# Mutating a minibinder against RNA 2',3'-cyclic phosphodiesterase

A phenylalanine on one of the target's strands lay at the heart of this binding site, with histidines nearby and arginines around it. The target was RNA 2',3'-cyclic phosphodiesterase from Burkholderiales, and the binder was a helical protein of 74 residues. Every structure and outcome here was computed, and none came from a binding experiment.

Target sequence: MGQQSTSRLFLALWPDPAVRHELRTWRDAWRWPRGVTPVHTDKLHLTLHFVGGVPTERLPELLDGFSVPFAPFRLDLGKPVLWPHGIAVLEPFAEPPELLALHARLSEALARLGLQPEQRSYRPHVTMARRAGSVAVPENGPPIAWLADRYALVESRDGVYTVLRDYPTS

Starting binder: MSRESRRRFRRALRRYARRFERAGPARQDEVFNEFMDELVDNGEFEPLEVILLTLDIAEDPDLGRIFPASYRRR

Backbone model:
């Protein structure tokens, strides 16, 4: 019998091992007080869109529907920021127009697929830690240079992220 | 945010409604932060998901009715 199941999805820049190592190093150099929850190395990423829960039977349609063209770009991360509710993030020093264009094309793809894209302004970031409301925010830099030539559709299930499909530049 | 995420968040808020009501105004931010941390820790929500849903509270009258007016930001 068919099962009605939900896949929880997001679209992201997914770091290659070299970028992941630099993100880990940045996270580990940030002084975290007791009680802070740093994001595990395997979960570090830069979200493009949170898609949310979708029926699993839609996955083949979504895998194809999220394929959009984009130009490759360089992203320089190194701006630590404390967001509301104890979320410590690393932001880029500047938002490349190519990143904003990719985000916008993916917003259009979400809408075409009958999904609701986020309407608020996009703030690219990598989450470094939660429960960080009292943390001291270090100075900017050193920069992490991320050469972005692909994005990914990622499933979140039982605390584990799985890349379902990788989308290179065309 | 997706309708599915909003429905799940509304259900979660109802589970904590008495906790919010019992908290004095000085503690309502703290209780809400604890609630959000619990939702992420127990695997019900992704961290970004909770952030986006928190922003939705001020814009959605159904979600906003659960919080007192003094807690909602303009």
């Amino acid at each position: 019998m068919g099962q009605q199941s939900t896949s929880r999805l997001f679209l992201a820049l997914w770091p290659d091992p070299a970028v992941r190592h630099e993100l880990r190093t940045w996270r580990d150099a940030w002084r975290w007080p007791r009680g802070v929850t740093p994001v595990h190395t395997d979960k570090l990423h830069l979200t493009l869109h949170f898609v949310g829960g979708v029926p699993t039977e839609r996955l083949p349609e979504l895998l194809d529907g999220f394929s959009v063209p984009f130009a490759p770009f360089r992203l320089d991360l190194g701006k630590p920021v404390l967001w509301p509710h104890g979320i410590a993030v690393l932001e880029p020093f500047a938002e490349p127009p190519e990143l904003l264009a990719l985000h916008a094309r993916l917003s259009e793809a979400l809408a075409r697929l009958g999904l609701q894209p986020e309407q608020r302004s996009y703030r690219p970031h990598v989450t470094m830690a939660r429960r960080a409301g009292s943390v001291a925010v270090p100075e900017n830099g050193p920069p992490i240079a991320w050469l972005a030539d692909r994005y990914a559709l990622v499933e979140s299930r039982d605390g584990v992220y799985t890349v379902l499909r990788d989308y290179p530049t065309s | 945010m997706s309708r599915e995420s909003r429905r799940r968040f509304r259900r979660a808020l109802r589970r904590y409604a008495r906790r919010f009501e019992r908290a004095g105004p000085a503690r309502q931010d703290e209780v809400f932060n604890e609630f959000m941390d619990e939702l992420v820790d127990n695997g019900e929500f992704e961290p970004l998901e909770v952030i986006l849903l928190t922003l939705d509270i001020a814009e959605d009258p159904d979600l906003g009715r659960i919080f007192p007016a003094s807690y909602r930001r303009r």

The binder engaged the target mainly through helix 2, helix 3 and the loop joining them. Each variant was built on the running best, initially this starting design, and compared with it. All mutations were in the binder.

## Tyr45 and Ile46

Tyrosine in place of Phe45, together with isoleucine in place of Glu46, was predicted to weaken binding greatly. Phe45 had only grazed the target's Arg8, whereas loop residue Glu46 had formed a salt bridge with it, hydrogen-bonded to the target's Ser156 and Tyr161, and rested on its Phe50. Isoleucine can make no polar side-chain contacts, a plausible cost, but no reliable pose emerged and the two mutations could not be separated.

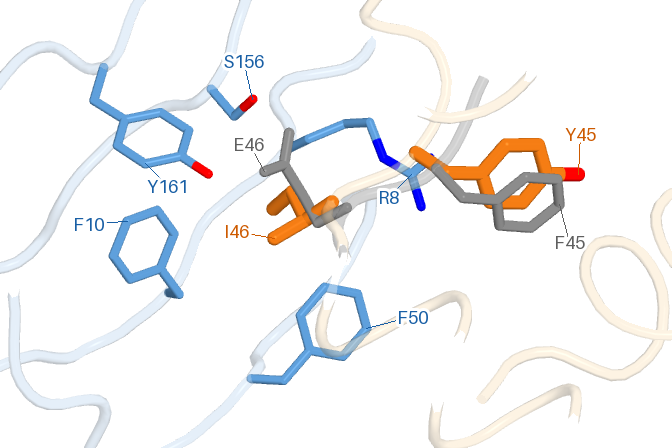
Isoleucine in place of Glu46 and tyrosine in place of Phe45, with old side chains gray, new ones orange, and target residues including Arg8, Phe50 and Tyr161 blue. The close-ups each come from a single predicted structure, whose polar contacts are dashed; some don't hold up in repeat predictions, and the text doesn't count them.

## Arg48

Arginine in place of Leu48 was expected to hurt badly. The leucine, on helix 3, had lain against the target's Thr47. The variant could not be placed with confidence, but a long, charged side chain probably suited this largely aromatic patch poorly.

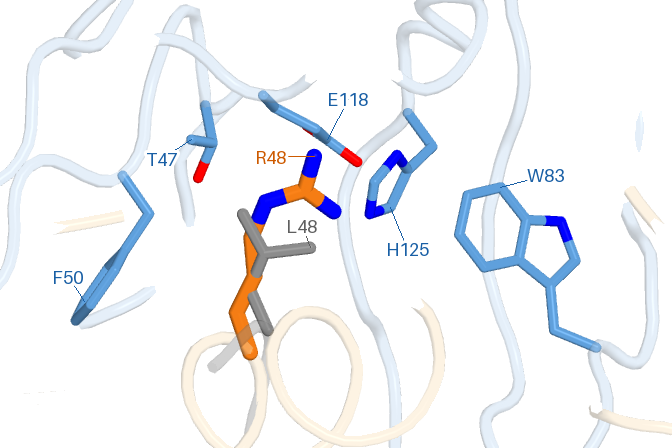
Arginine in place of Leu48, near the target's Thr47, Phe50, Trp83 and His125.

## Glu45 and Gln55

With glutamate in place of Phe45 and glutamine in place of Leu55, computed binding went down steeply. Both removed hydrophobic side chains, one brushing the target's Arg8 and the other lying against its Arg120. No dependable pose showed which mattered more.

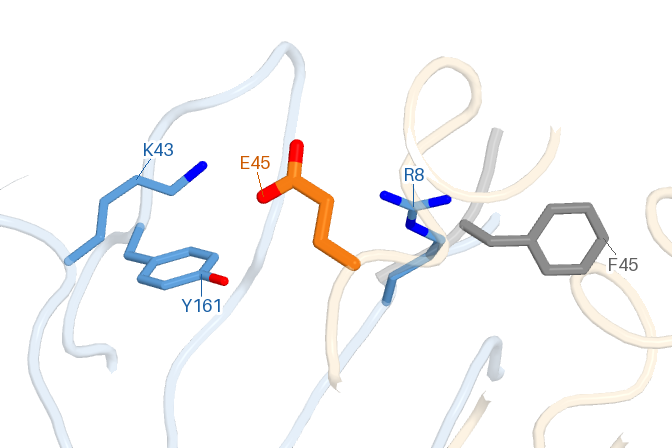
Glutamate in place of Phe45, overlaid on the earlier pose, with the target's Arg8, Lys43 and Tyr161.

## Glu41 and Arg59

Glutamate in place of Asp41, paired with arginine in place of Glu59, was predicted to be damaging. Asp41 had formed salt bridges with the target's Arg130 and Arg131, and Glu59 with its Arg120. Either lengthening the first acid or reversing the second one's charge could have disturbed these pairings, though the new pose was too uncertain to tell.

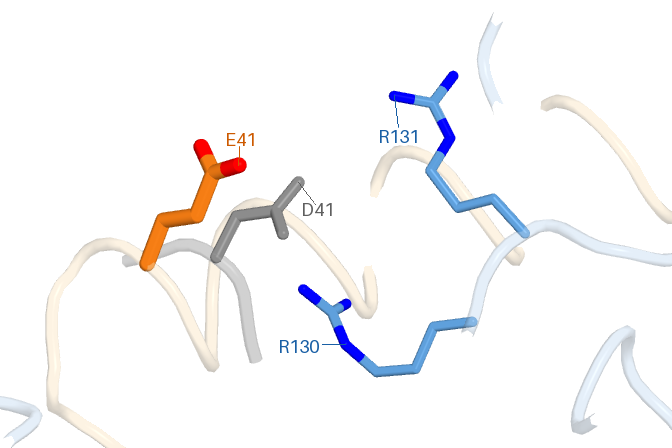
Glutamate in place of Asp41, beside the target's Arg130 and Arg131.

## Ile55 and Tyr56

Isoleucine in place of Leu55 and tyrosine in place of Asp56 were together expected to hurt severely. Both original residues had engaged the target's Arg120, the leucine by packing and the aspartate by a salt bridge. Tyrosine removed a like charge near the target's Glu118, but also the charge that bridge required. No trustworthy pose was found.

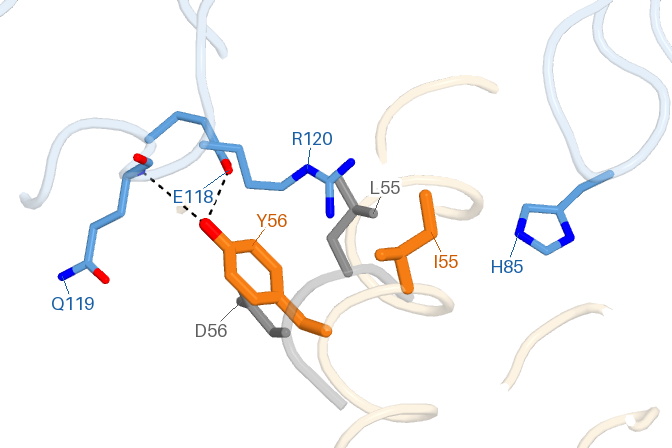
Tyrosine in place of Asp56 and isoleucine in place of Leu55, with the target's His85, Glu118 and Arg120.

## Trp41

Tryptophan in place of Asp41 was predicted to weaken binding sharply. The variant's position on the target was unresolved, but a bulky, neutral ring could not have reproduced the aspartate's salt bridges to the target's Arg130 and Arg131. This end of helix 2 appeared to favor a small acid.

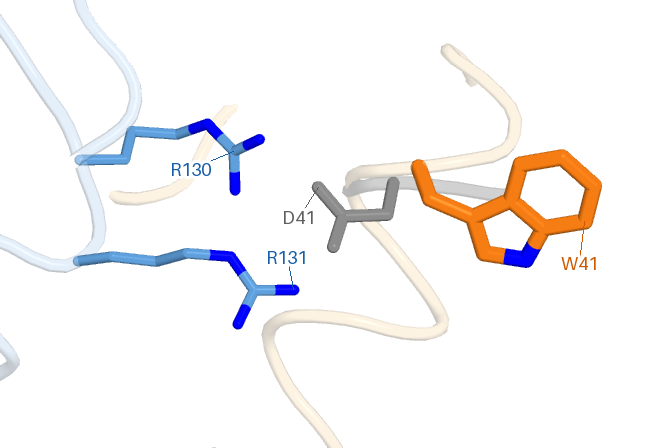
Tryptophan in place of Asp41, overlaid on the earlier pose, with the target's Arg130 and Arg131.

## Asn4 and Phe46

Computed binding fell a long way with asparagine in place of Glu4 and phenylalanine in place of Glu46. Glu4, on helix 1, had only skimmed the target's Thr6 and Gly53, so losing the polar contacts of Glu46 seemed the likelier cause. Both hydrophobic replacements at position 46 fared poorly, although each came with another mutation and neither gave a credible pose.

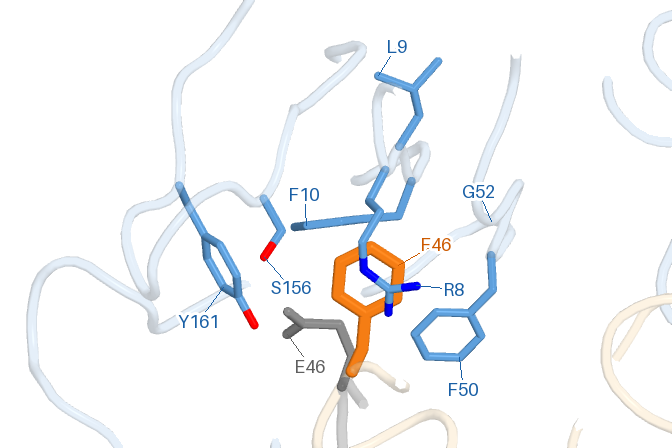
Phenylalanine in place of Glu46, among the target's Arg8, Phe10, Phe50 and Tyr161.

## Ile55

On its own, isoleucine in place of Leu55 was expected to hurt. Leucine had rested on the target's Arg120, while isoleucine, which branches closer to the backbone, hardly reached it. A new backbone hydrogen bond from the binder's Met1 to the target's Glu118 apparently did not compensate. The loss was smaller than with Tyr56 present, suggesting that the tyrosine had added harm of its own.

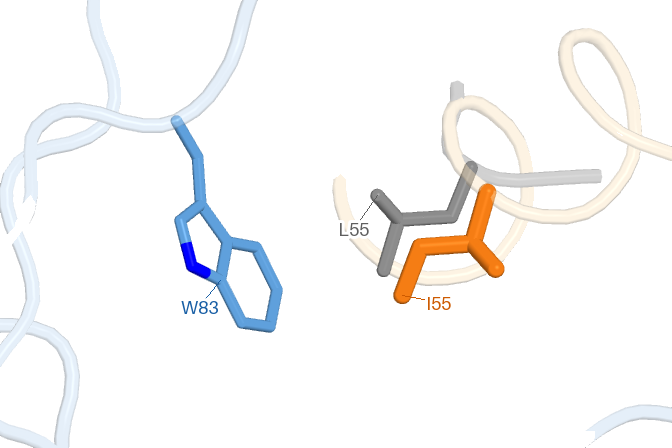
Isoleucine in place of Leu55, with the old binder overlaid on the new pose and the target's Trp83 drawn.

## Val48

Valine in place of Leu48 was predicted to strengthen binding. Where leucine had touched the target's Thr47, valine nestled against its Phe50, Trp83 and His125, and the binder's Ile51 gained contact with the target's His85. The shorter side chain probably let helix 3 sit better among these rings, even though the binder's Asp41 lost its salt bridge to the target's Arg131. This variant became the running best.

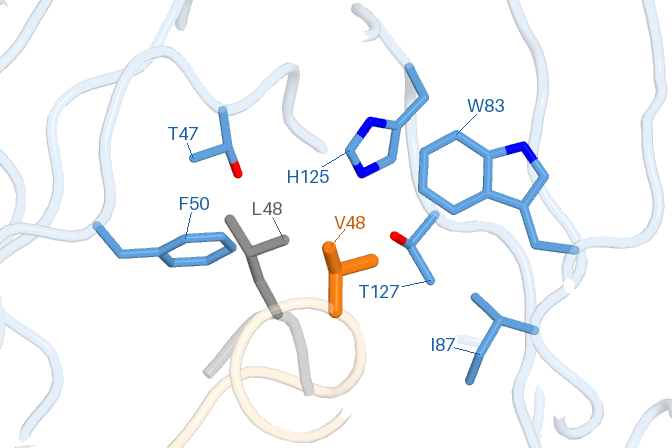
Valine in place of Leu48, with the target's Thr47, Phe50, Trp83 and His125.

## Asp44

With aspartate in place of Glu44, computed binding went up substantially. The glutamate had offered just a backbone hydrogen bond to the target's Arg8. Aspartate kept it, added another to the target's Ser156, packed against Ser156 and Arg157, and hydrogen-bonded to the backbone of Asp158 and Gly159.

Short carboxylate side chains are well suited to accepting hydrogen bonds from a loop's backbone, which may have outweighed the nearby negative charge of the target's Asp158. The binder's Glu4 also gained a salt bridge to the target's Arg8. Asp44 joined Val48 in the running best.

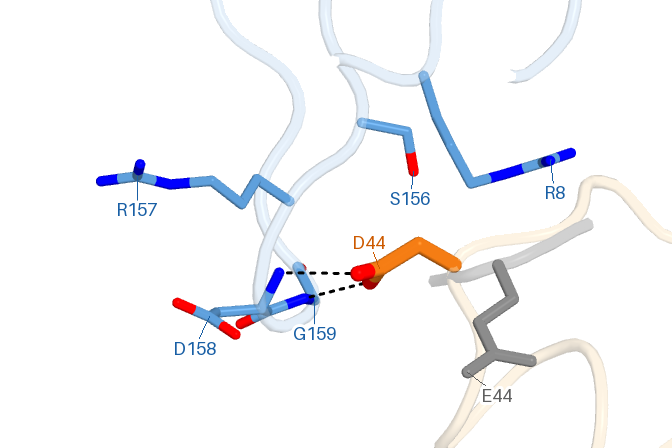
Aspartate in place of Glu44, with the target's Arg8 and Ser156 through Gly159.

## Asp59

Aspartate in place of Glu59 was predicted to be tolerated, with essentially no change. By this stage Glu59 no longer held a steady contact with the target, and aspartate made none either. A hydrogen bond from the binder's Glu46 to the target's Tyr161 disappeared without evident cost. The mutation was not kept.

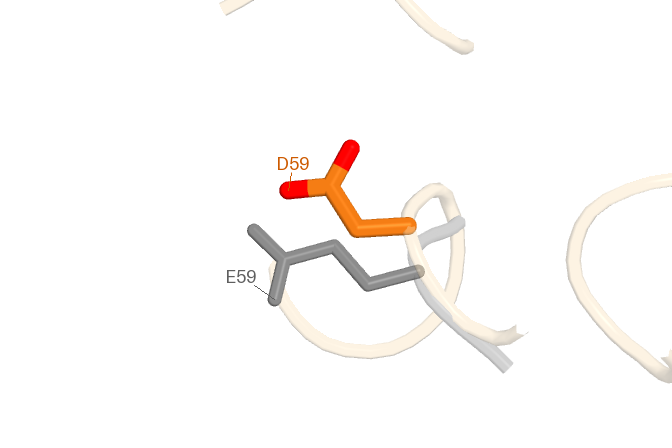
Aspartate in place of Glu59, with no target residue near enough to draw.

## Phe36 and Asp59

Phenylalanine in place of Met36, combined with aspartate in place of Glu59, was predicted to weaken binding. Since Asp59 alone had been neutral and again made no steady contact, phenylalanine was the probable cause. Methionine, on helix 2, had lightly touched the target's Ile87 and Arg130, whereas the ring pressed against His85 and Ile87. Meanwhile, the binder's Glu4 and Ser5 lost their hold on the target's Arg8, so closer local packing may have come at a price elsewhere.

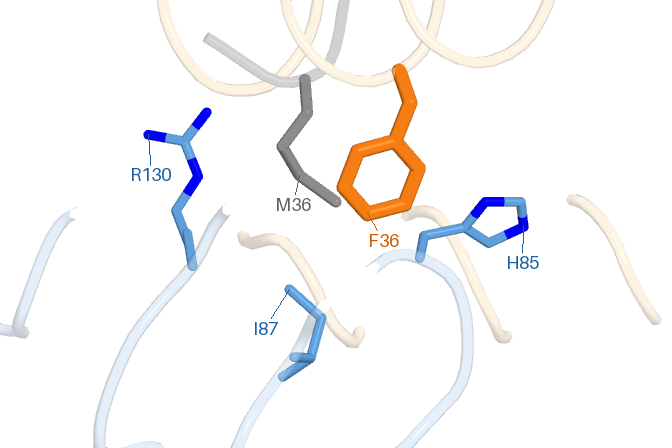
Phenylalanine in place of Met36, near the target's His85, Ile87 and Arg130.

## Glu10 and Glu55

Glutamate in place of both Arg10 and Leu55 was predicted to be advantageous. Glu55 turned the leucine's packing against the target's Arg120 into a salt bridge, and the binder's Leu52 gained packing and a backbone hydrogen bond with the same arginine. Position 10, on helix 1, made no steady contact before or after, though reversing its charge may have suited an arginine-rich site. Neither mutation was tested alone, so the credit belonged to the pair, and both entered the running best.

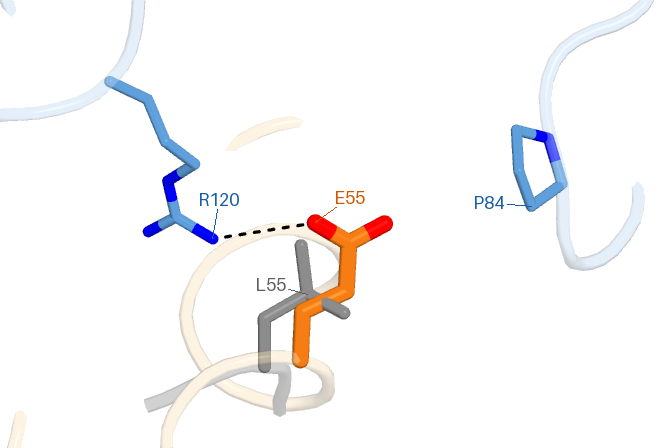
Glutamate in place of Leu55, with the target's Pro84 and Arg120.

## Glu37

Glutamate in place of Asp37 was expected to hurt considerably. In the running best, this helix 2 aspartate formed salt bridges with the target's Arg130 and Arg131. Glutamate lay against the target's His85 instead, and the binder's Glu30 and Asn33 lost their contacts with Arg131. The charge was unchanged, so the extra methylene probably put it in the wrong place.

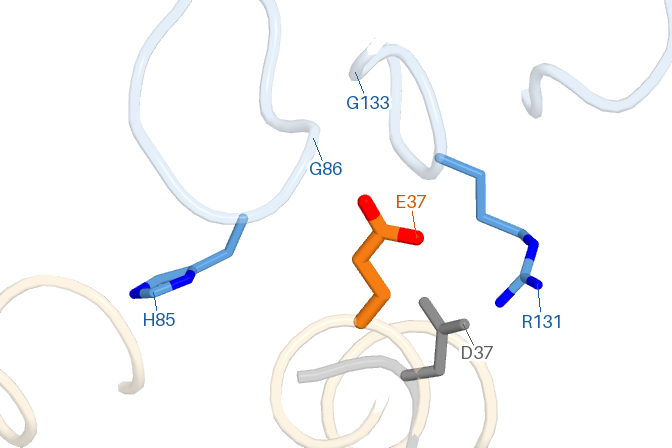
Glutamate in place of Asp37, with the old binder overlaid on the new pose, near the target's His85 and Arg131.

## Asp33

Aspartate in place of Asn33 left computed binding about level. Both side chains rested against the target's Arg131. The added charge formed no salt bridge, and the one from the binder's Glu30 to that arginine was lost. The running best kept Asn33.

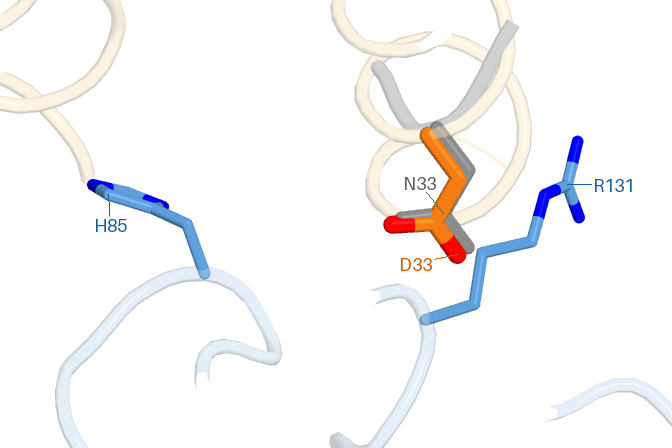
Aspartate in place of Asn33, beside the target's His85 and Arg131.

## Glu37 and Ser64

Glutamate in place of Asp37, now with serine in place of Gly64, was predicted to be very damaging. Position 64, on helix 4, had no steady target contact in either form. Glu37 did bridge to the target's Arg131 this time, but not to Arg130, and the binder's Glu4 and Ser5 let go of the target's Arg8. As with Glu37 alone, the longer acid seemed unable to take over the aspartate's role.

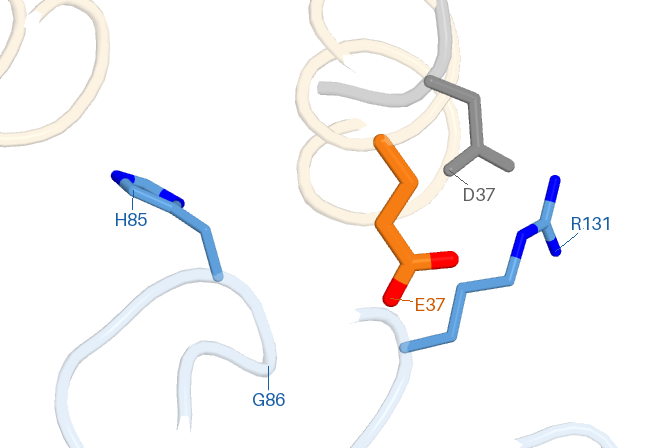
Glutamate in place of Asp37, with the old binder overlaid on the new pose and the target's His85, Gly86 and Arg131 drawn.

## Gly48

Computed binding went down with glycine in place of Val48. Valine had fitted against the target's Phe50, Trp83 and His125, while glycine only grazed Trp83, His125 and Thr127. Glycine also tends to destabilize helices. Taken with leucine and arginine, this suggested a space best filled by a small hydrophobic side chain.

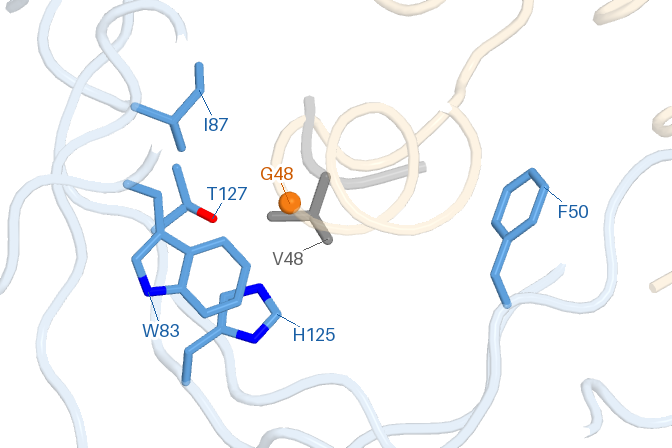
Glycine in place of Val48, with the target's Phe50, Trp83, His125 and Thr127.

## Tyr37

Tyrosine in place of Asp37 was predicted to weaken binding markedly. The ring lay against the target's His85, Gly86 and Arg131, but the aspartate's salt bridges to Arg130 and Arg131 were gone, as was the one from the binder's Glu30 to Arg131. Added packing apparently could not replace a well-positioned charge.

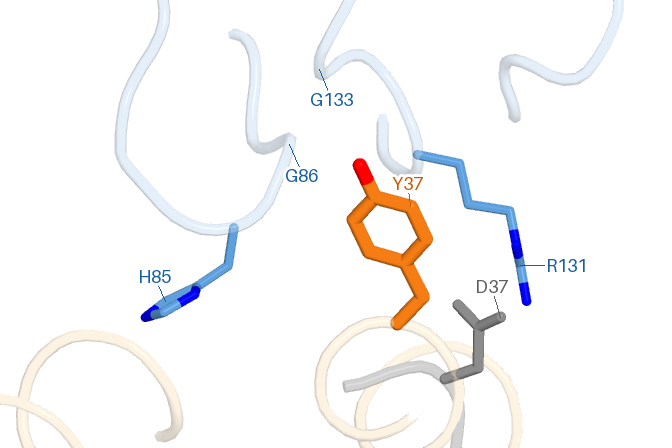
Tyrosine in place of Asp37, with the old binder overlaid on the new pose, near the target's His85, Gly86 and Arg131.

## The resulting design

The best design overall carried glutamate in place of Arg10, aspartate in place of Glu44, valine in place of Leu48 and glutamate in place of Leu55. It was predicted to bind far better than the starting design, and its interface was modelled with confidence.

Final binder: MSRESRRRFERALRRYARRFERAGPARQDEVFNEFMDELVDNGDFEPVEVILLTEDIAEDPDLGRIFPASYRRR

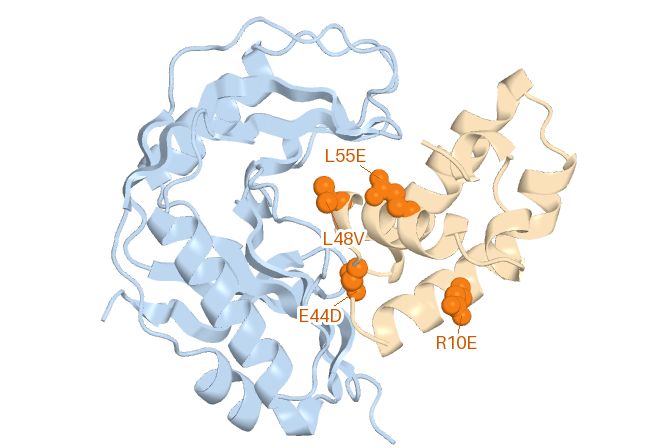
The whole final complex, with the target pale blue, the binder pale orange and the side chains that differ from the start shown as orange spheres.

## What the predictions favored against this target

The predictions favored a compact hydrophobic center surrounded by precisely placed acids. At the center, binder position 48 did best with valine against the target's Phe50, Trp83 and His125, supported by the binder's Ile51 and Leu52. Around it, the binder's Asp37 and Asp41 met the target's Arg130, with Asp37 also reaching Arg131. The binder's Glu55 and Asp56 met the target's Arg120, and its Glu4 and Glu49 met the target's Arg8. Binder position 44 favored aspartate, which hydrogen-bonded to the target's backbone at Asp158 and Gly159.

The predictions argued against aromatic rings at binder positions 37 and 41, a longer acid at 37, arginine or glycine at 48, and isoleucine at 55. Paired mutations also cautioned, less conclusively, against hydrophobic residues at 46, phenylalanine at 36 and tyrosine at 56. Length counted alongside charge: exchanging glutamate and aspartate was expected to help greatly at position 44, hurt greatly at 37, and change little at 59, where neither held the target.